The target is a DUF4406 domain-containing protein from Ruminiclostridium.

Target sequence: MFNKKLVYVCSPVKGDIEENITRAKEYCKTVLIMGYIPIAPHVTFNGILNDKVQQERETALALGLELVKHCDEVWVFGNVISEGMQGEIELAKQIGIPVKTVLHTGGTEEAEQNNN

Starting binder sequence: QLTLEELFKKLMKAFIAFYEDLFEEYKKENEEIGNEEAVEEADEILAEMLRKLAEIFALILAKLNNQ

Predicted structure:
Amino acid sequence: MFNKKLVYVCSPVKGDIEENITRAKEYCKTVLIMGYIPIAPHVTFNGILNDKVQQERETALALGLELVKHCDEVWVFGNVISEGMQGEIELAKQIGIPVKTVLHTGGTEEAEQNNN
Amino acid sequence: QLTLEELFKKLMKAFIAFYEDLFEEYKKENEEIGNEEAVEEADEILAEMLRKLAEIFALILAKLNNQ
């Protein structure tokens, strides 16, 4: 009965933890409003995997890539593409998962497909 | 250093906390605009999402333990 698609939230995680959580919630609400289920893993890694410790950063990136494989689409949020985001986008394109860029327009969200 | 199982338990707990907080906000916002269907659907979505996430983590953990 429940058949909603899973959307990987691909976004930069920068600034303090509270700001990252607030942005991730906004991105997830956008996914929910559009009728899908959001998966936003990197905001939840803070406090468990420290991205300033290289082994932990590599683990976080690998886990994100594995989660992409289980999602139906990847939605890219934010105005910058980090190294980790590039890897997630490249993997999605290689395995045929749609990649969409979400443009923030003052309370209206638009998704644009980037599977070129 | 954490074992993979301990790491995945911590990650799952963090996911649960984040999504419960997110869905509480989402439900409150939809209650304010009178969207009762969205409020009812949100509980089902959260339960199914957490169940799916637990299944995905189990699959990833099993895959890594076979390497």

Every structure here, and every gain, loss or tie in binding, is computed rather than measured.

Step 1 makes the replacements A14N/Y26V in the binder's first helix, where Ala14 grazes target Ile48 and Tyr26 rests on target Leu32. Predicted binding is essentially unchanged, so the starting design remains the parent sequence. Asn14 hydrogen-bonds to the backbone of target Thr44 and Asn46, while Val26 trades target Leu32 for Lys29. Gains and losses may cancel.

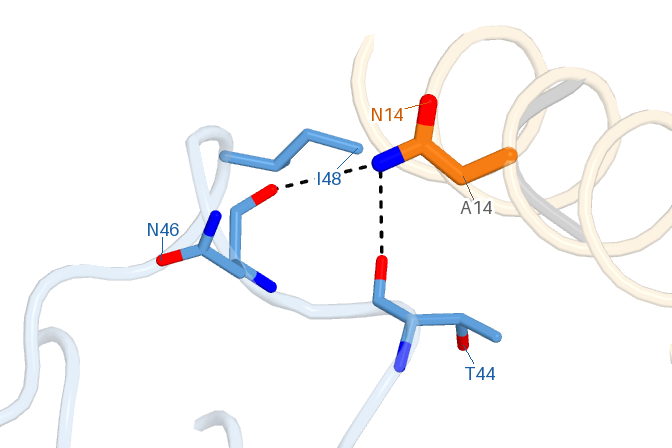
A14N beside target Thr44, Asn46 and Ile48, with the old side chain gray, the new one orange and target residues blue. Here and below, any dashes link polar atoms that lie close in one sampled model; only those that persist from model to model count as bonds in the text.

Step 2, L7I/L22K, alters first-helix leucines: Leu7 touches target Leu49, and Leu22 lies against Lys25, Cys28 and Lys29 of a target helix. The pair is predicted to diminish binding and is dropped. The binder shifts, and Ile7 gains neighbors, but Lys22 only brushes target Leu32. A positive charge probably fits poorly between the target's lysines.

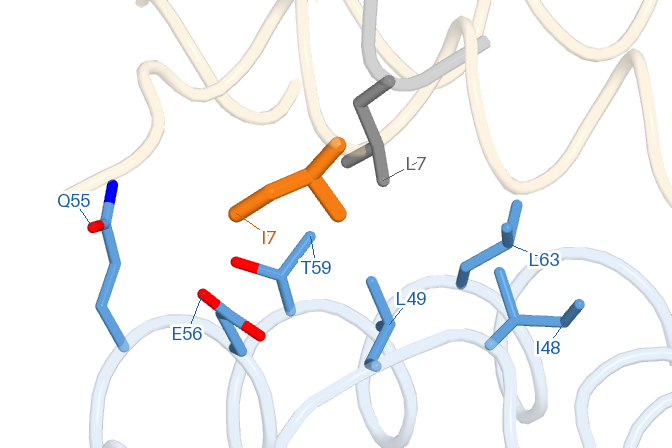
L7I near target Leu49, Gln55, Glu56 and Thr59.

In step 3, E29L/E41Q, binder Glu29 starts with a salt bridge to target Lys29, while second-helix Glu41 has no lasting target contact. Predicted binding is weaker. Leu29 merely grazes target Ile33 and Gln41 stays clear, making the lost charge pair the likelier cause.

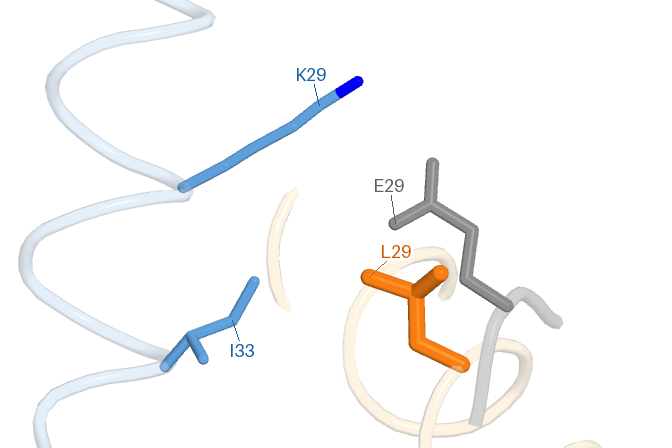
E29L with target Lys29 and Ile33.

Step 4 introduces L7Q/F57G. Binder Leu7 meets target Leu49, and Phe57, in the second helix, meets target Leu67. The modelled interface deteriorates. Gln7 adds a hydrogen bond to target Thr59, but Gly57 loses contact. Glycine removes hydrophobic surface and tends to destabilize helices, which may outweigh the new bond.

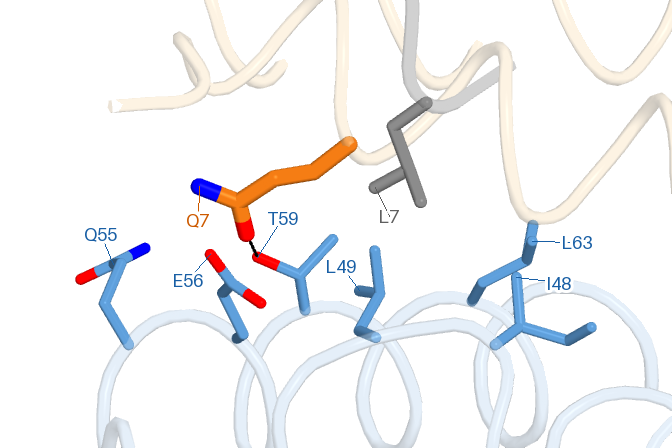
L7Q near target Leu49, Glu56 and Thr59.

Step 5 tests F18I/K63D. The ring of binder Phe18 spans target Ala24, Lys25, Cys28 and Val43, and Lys63 pairs with target Glu66. This variant is less likely to bind, by the model. Ile18 reaches only target Val43 and Thr44, and Asp63, now matching Glu66 in charge, disengages. Either loss could matter.

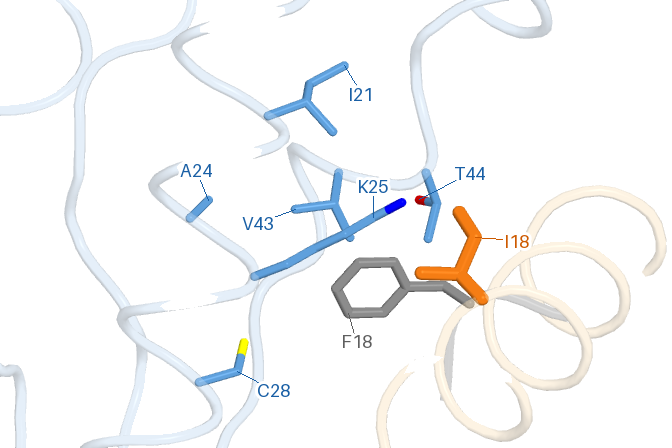
F18I among target Ala24, Lys25, Cys28, Val43 and Thr44.

With A14L/L22I, step 6 changes the binder alanine near target Ile48 and the leucine against target Lys25, Cys28 and Lys29. It is predicted to bind more weakly. Leu14 settles on Ile48, but Ile22 misses Lys29, and binder Glu25 loses its salt bridge to target Lys25. Even an isomer of leucine may disturb this patch.

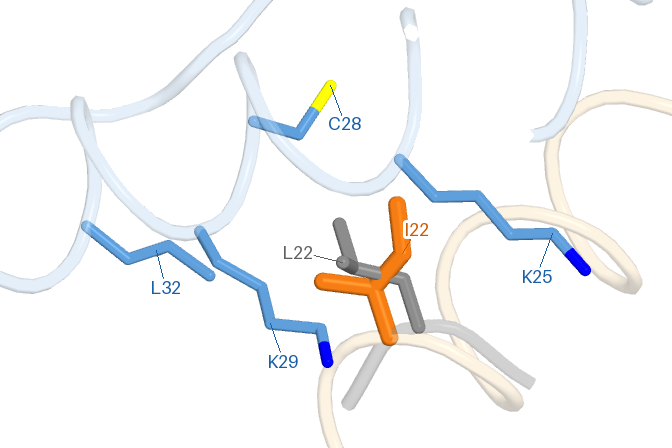
L22I against target Lys25, Cys28 and Lys29.

Step 7, F15T/Y19N, replaces two first-helix aromatics. Phe15 covers target Ala40, Pro41 and Thr44, and Tyr19 hydrogen-bonds to the backbone of target Pro38 and Ala40. Predicted binding weakens. Thr15 bonds to Thr44, but Asn19 appears too short to make tyrosine's backbone bonds.

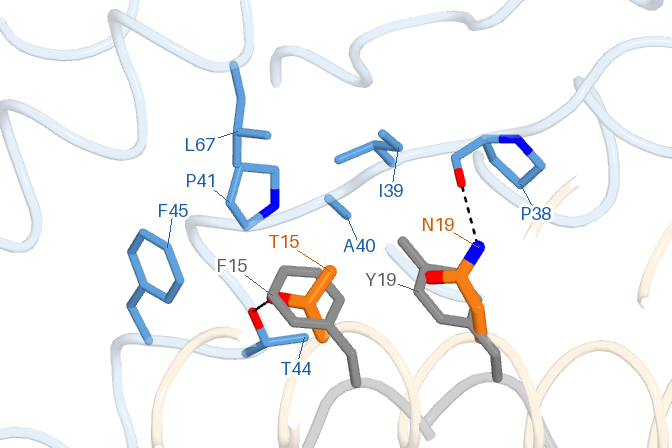
F15T/Y19N beside target Pro38, Ala40, Pro41 and Thr44.

Step 8 combines F15S/L53M, removing the same Phe15 ring along with second-helix Leu53, which skims Ile39 in a target strand. Predicted binding holds about level, and the parent sequence stays. Ser15 scarcely reaches target Thr44, whereas Met53 packs against Ile39. Either the ring is dispensable or methionine compensates.

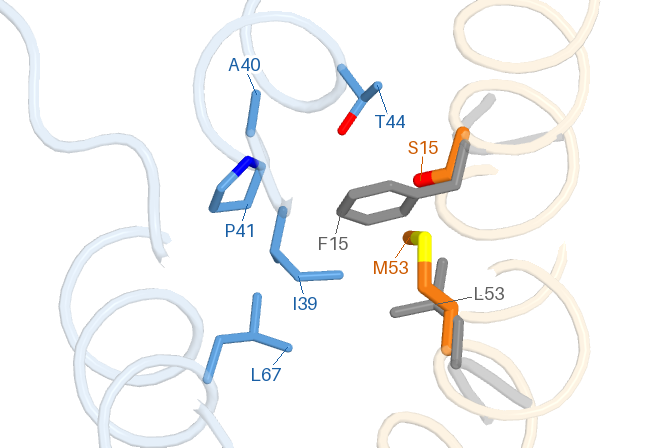
F15S/L53M with target Ile39, Ala40, Pro41 and Thr44.

Step 9 is F18Y/K52F. Binder Phe18 lies between target Ala24, Lys25, Cys28 and Val43, and Lys52 is just within reach of target Leu6. The modelled interface deteriorates. Phe52 packs against target Leu6 and His70, but Tyr18 leaves Ala24 and Lys25, perhaps because its hydroxyl is hard to accommodate.

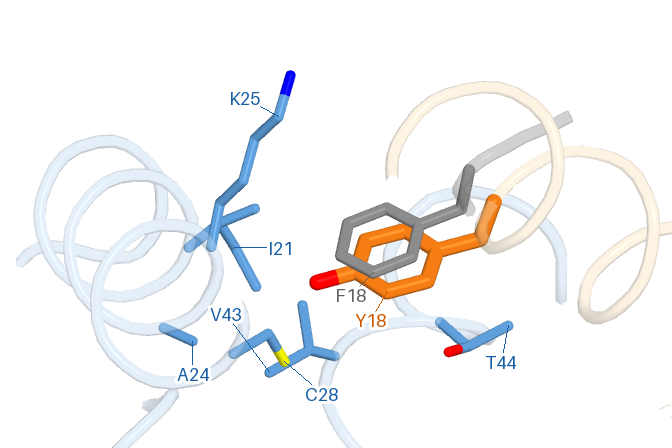
F18Y among target Ala24, Lys25, Cys28, Val43 and Thr44.

In step 10, Y19H/I56L changes the binder tyrosine bonded to the target backbone and a second-helix isoleucine touching target His70. The pair is predicted to diminish binding. His19 keeps both backbone bonds and Leu56 adds target Leu67, so their own contacts do not explain the result. Elsewhere, binder Phe18 loses target Cys28.

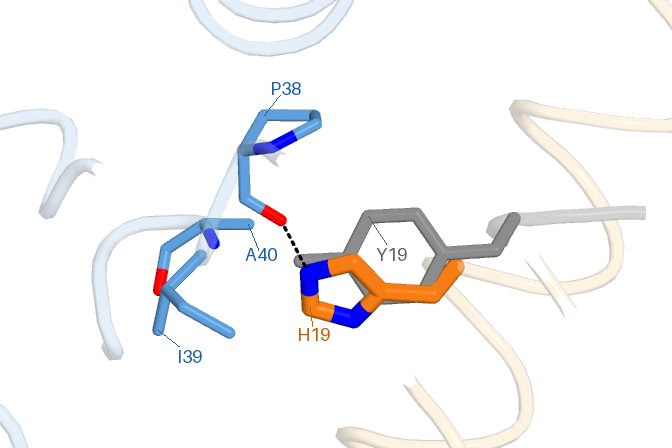
Y19H beside target Pro38, Ile39 and Ala40.

Step 11, L11E/I56Q, puts polar groups in place of binder Leu11, on target Ile48, and Ile56, on target His70. Predicted binding is much weaker. Glu11 hydrogen-bonds to the backbone of target Phe45, and Gln56 to His70. These bonds probably cannot repay the cost of pulling polar groups, especially a charge, out of water.

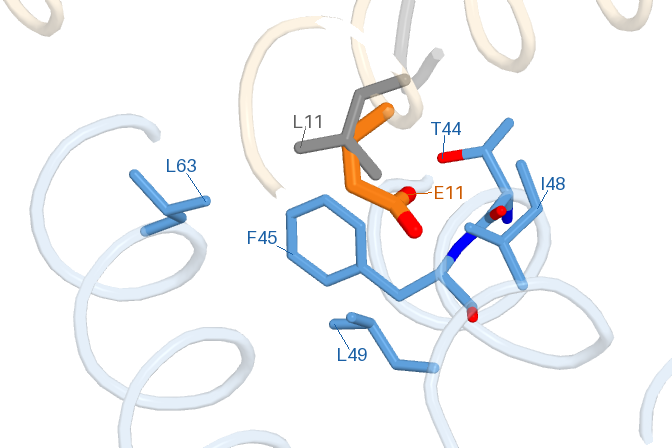
L11E near target Thr44, Phe45 and Ile48.

Step 12 uses F18V/Y26L to shrink the binder rings lying on target Ala24, Lys25, Cys28 and Val43, and on target Leu32, respectively. The variant is predicted to bind more weakly. Leu26 keeps Leu32, but Val18 retains only Lys25, and binder Asp21 and Glu25 lose their salt bridges to that lysine. Valine seems too small for the site.

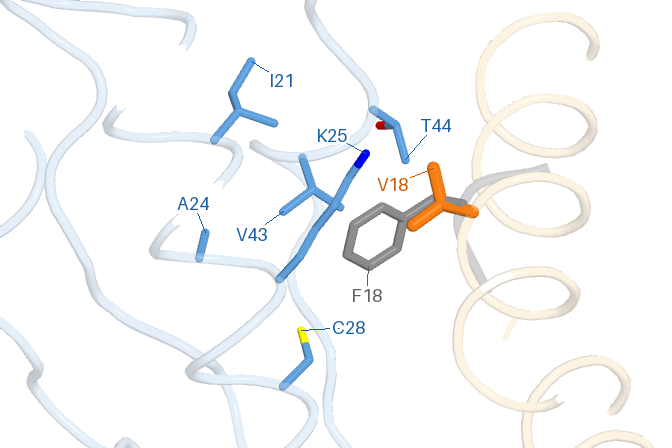
F18V with target Ala24, Lys25, Cys28 and Val43.

Step 13 makes A14S/M49L. Binder Ala14 sits at the edge of target Ile48, and second-helix Met49 touches Ile37 in a target strand. The pair is predicted to boost binding and becomes the parent sequence. Ser14 hydrogen-bonds to the backbone of target Thr44, while Leu49 covers both Ile37 and Pro38. Each plausibly improves the fit, though neither is tested alone.

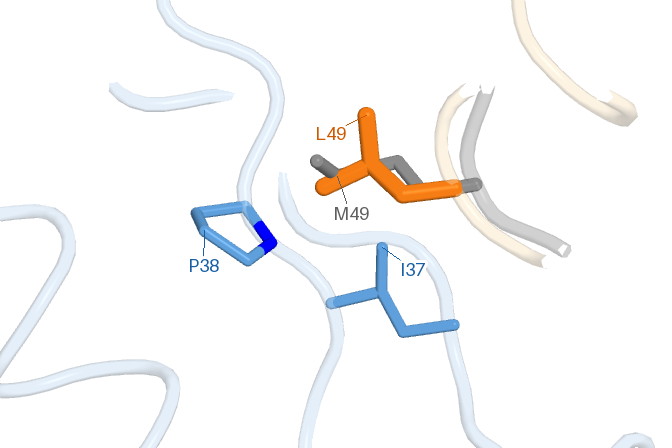
M49L against target Ile37 and Pro38.

Step 14 applies F18Y/L22G to this new parent. Both binder residues lie against target Lys25 and Cys28, and Phe18 now also touches target Thr44. The modelled interface deteriorates sharply. Tyr18 holds only target Cys28 and Val43, and Gly22 makes no lasting contact. Together they probably loosen the grip on this target helix.

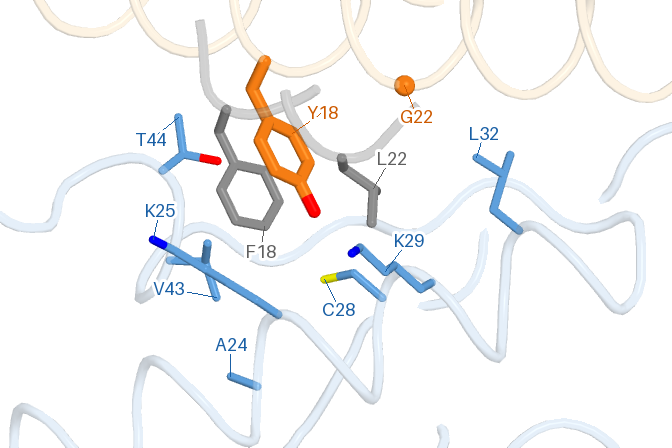
F18Y/L22G near target Lys25, Cys28, Lys29 and Val43.

Step 15, F18Q/K63H, replaces the same Phe18 ring and the binder lysine paired with target Glu66. The result is far less likely to bind, by the model. Gln18 hydrogen-bonds to target Thr44 and the Val43 backbone but abandons Ala24, Lys25 and Cys28, while His63 only brushes Glu66. The new bonds seem a poor exchange for nonpolar packing and a salt bridge.

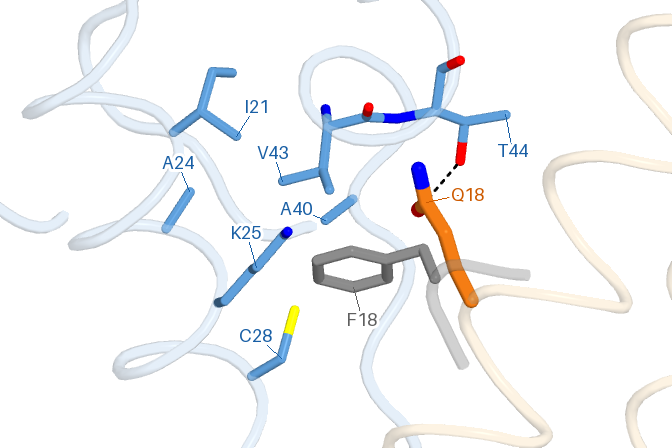
F18Q among target Ala24, Lys25, Cys28, Val43 and Thr44.

Step 16 introduces L11W/F15M, one turn apart in the first helix. In the parent, Leu11 touches target Phe45 and Ile48, and Phe15 touches target Pro41, Thr44 and Phe45. Predicted binding is stronger, and both replacements are carried forward. Trp11 hydrogen-bonds to Thr44 and stretches across target Phe45, Leu63 and Leu67, while Met15 keeps Pro41 and Thr44. The flexible methionine may leave room for the large indole ring.

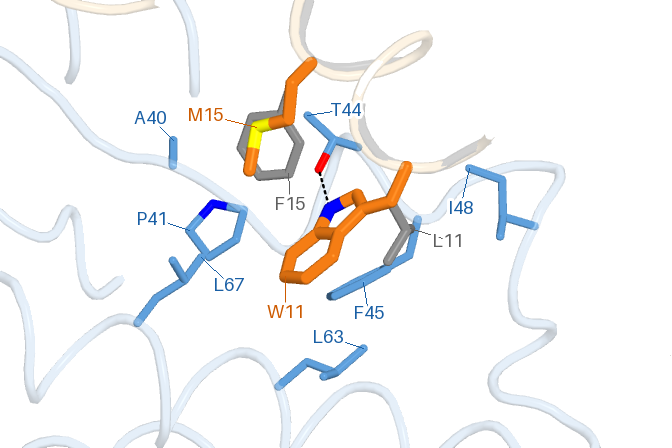
L11W/F15M with target Pro41, Thr44, Phe45, Leu63 and Leu67.

In step 17, W11L/L59D removes that indole from target Thr44, Phe45, Leu63 and Leu67, and changes the second-helix leucine lying on target His70. The variant is predicted to bind much more weakly. Leu11 falls back to target Phe45 and Ile48, and Asp59 hardly meets His70. Lost packing at either site could be responsible.

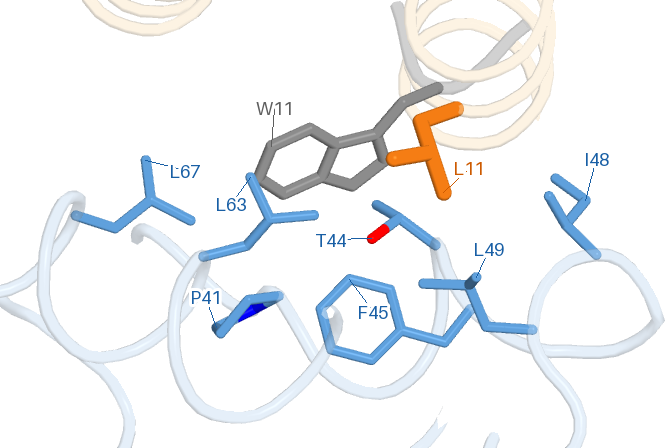
W11L near target Thr44, Phe45, Ile48, Leu63 and Leu67.

Step 18, W11L/D43E, pairs the same reversion with a conservative change at binder Asp43, which lies away from the target. Predicted binding is again much weaker. Leu11 touches target Phe45, Ile48 and Leu49, without the Thr44 bond or the reach to Leu63 and Leu67. Since Glu43 also stays clear of the target, losing tryptophan is probably the main cause, at least with Met15 alongside.

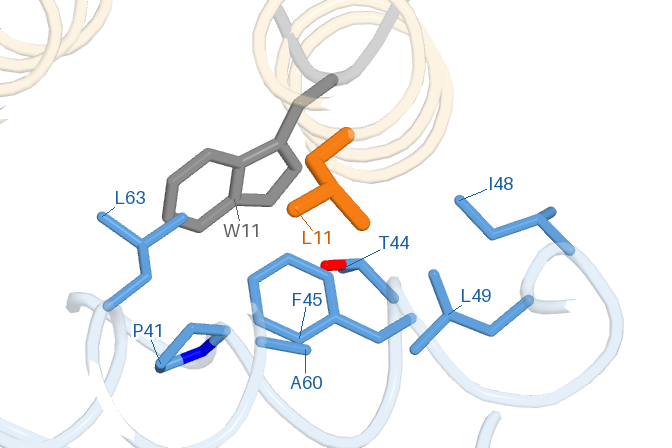
W11L beside target Thr44, Phe45, Ile48, Leu49 and Leu63.

Step 19 tests Y19H/I45V. Binder Tyr19 bonds to the backbone of target Pro38 and Ala40, and second-helix Ile45 touches target Lys4. The pair is predicted to diminish binding and is set aside. Val45 adds target Leu32 and Ile37, but His19 keeps only the Ala40 bond. As in step 10, binder Phe18 loses target Cys28, suggesting that the shorter histidine changes how the helix sits.

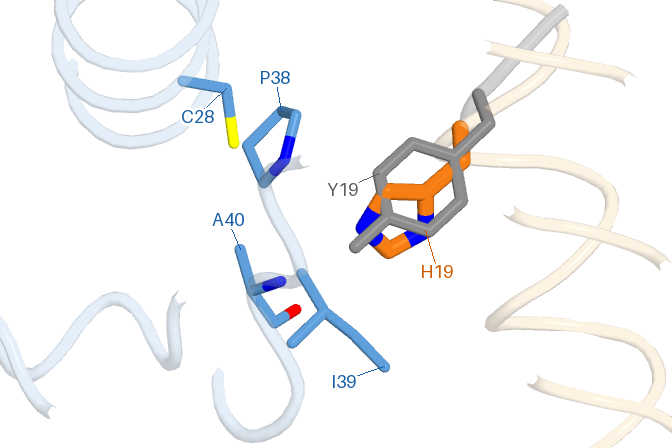
Y19H with target Cys28, Pro38, Ile39 and Ala40.

The best design is that of step 16, carrying L11W/A14S/F15M/M49L. It is predicted to bind much more tightly than the starting design, with a confidently modelled interface.

Final binder sequence: QLTLEELFKKWMKSMIAFYEDLFEEYKKENEEIGNEEAVEEADEILAELLRKLAEIFALILAKLNNQ

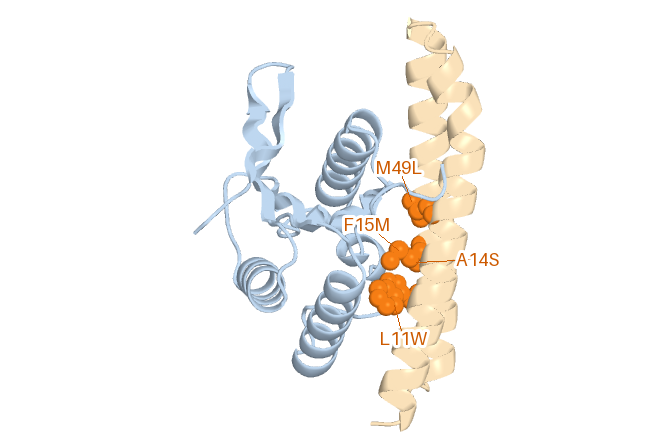
The final complex, with the target pale blue, the binder pale orange and side chains that differ from the start as orange spheres.

The predictions favor a binder whose first helix carries large nonpolar groups: tryptophan at 11 for target Phe45, Leu63 and Leu67, phenylalanine at 18 between target Cys28 and Val43, and leucine at 22 against target Lys25 to Lys29. Hydrogen bonds accompany this packing, from binder Trp11 and Ser14 to target Thr44, and from Tyr19 to the target backbone at Pro38 and Ala40. Position 15 appears more tolerant, with methionine fitting beside the tryptophan.

In the second helix, the favored design places Leu49 on target Ile37 and Pro38, and aliphatic residues at 56, 59 and 60 around target His70. Its charges complement the target's, with acids at 21, 25 and 29 facing Lys25 and Lys29, and lysine at 63 facing Glu66.

Because the replacements come in pairs, individual preferences remain inferences. The predictions argue against smaller or more polar residues at 18, shorter ones at 19, charges at 11 or 22, glycine at helical contact positions, and giving up nonpolar packing merely to gain a hydrogen bond.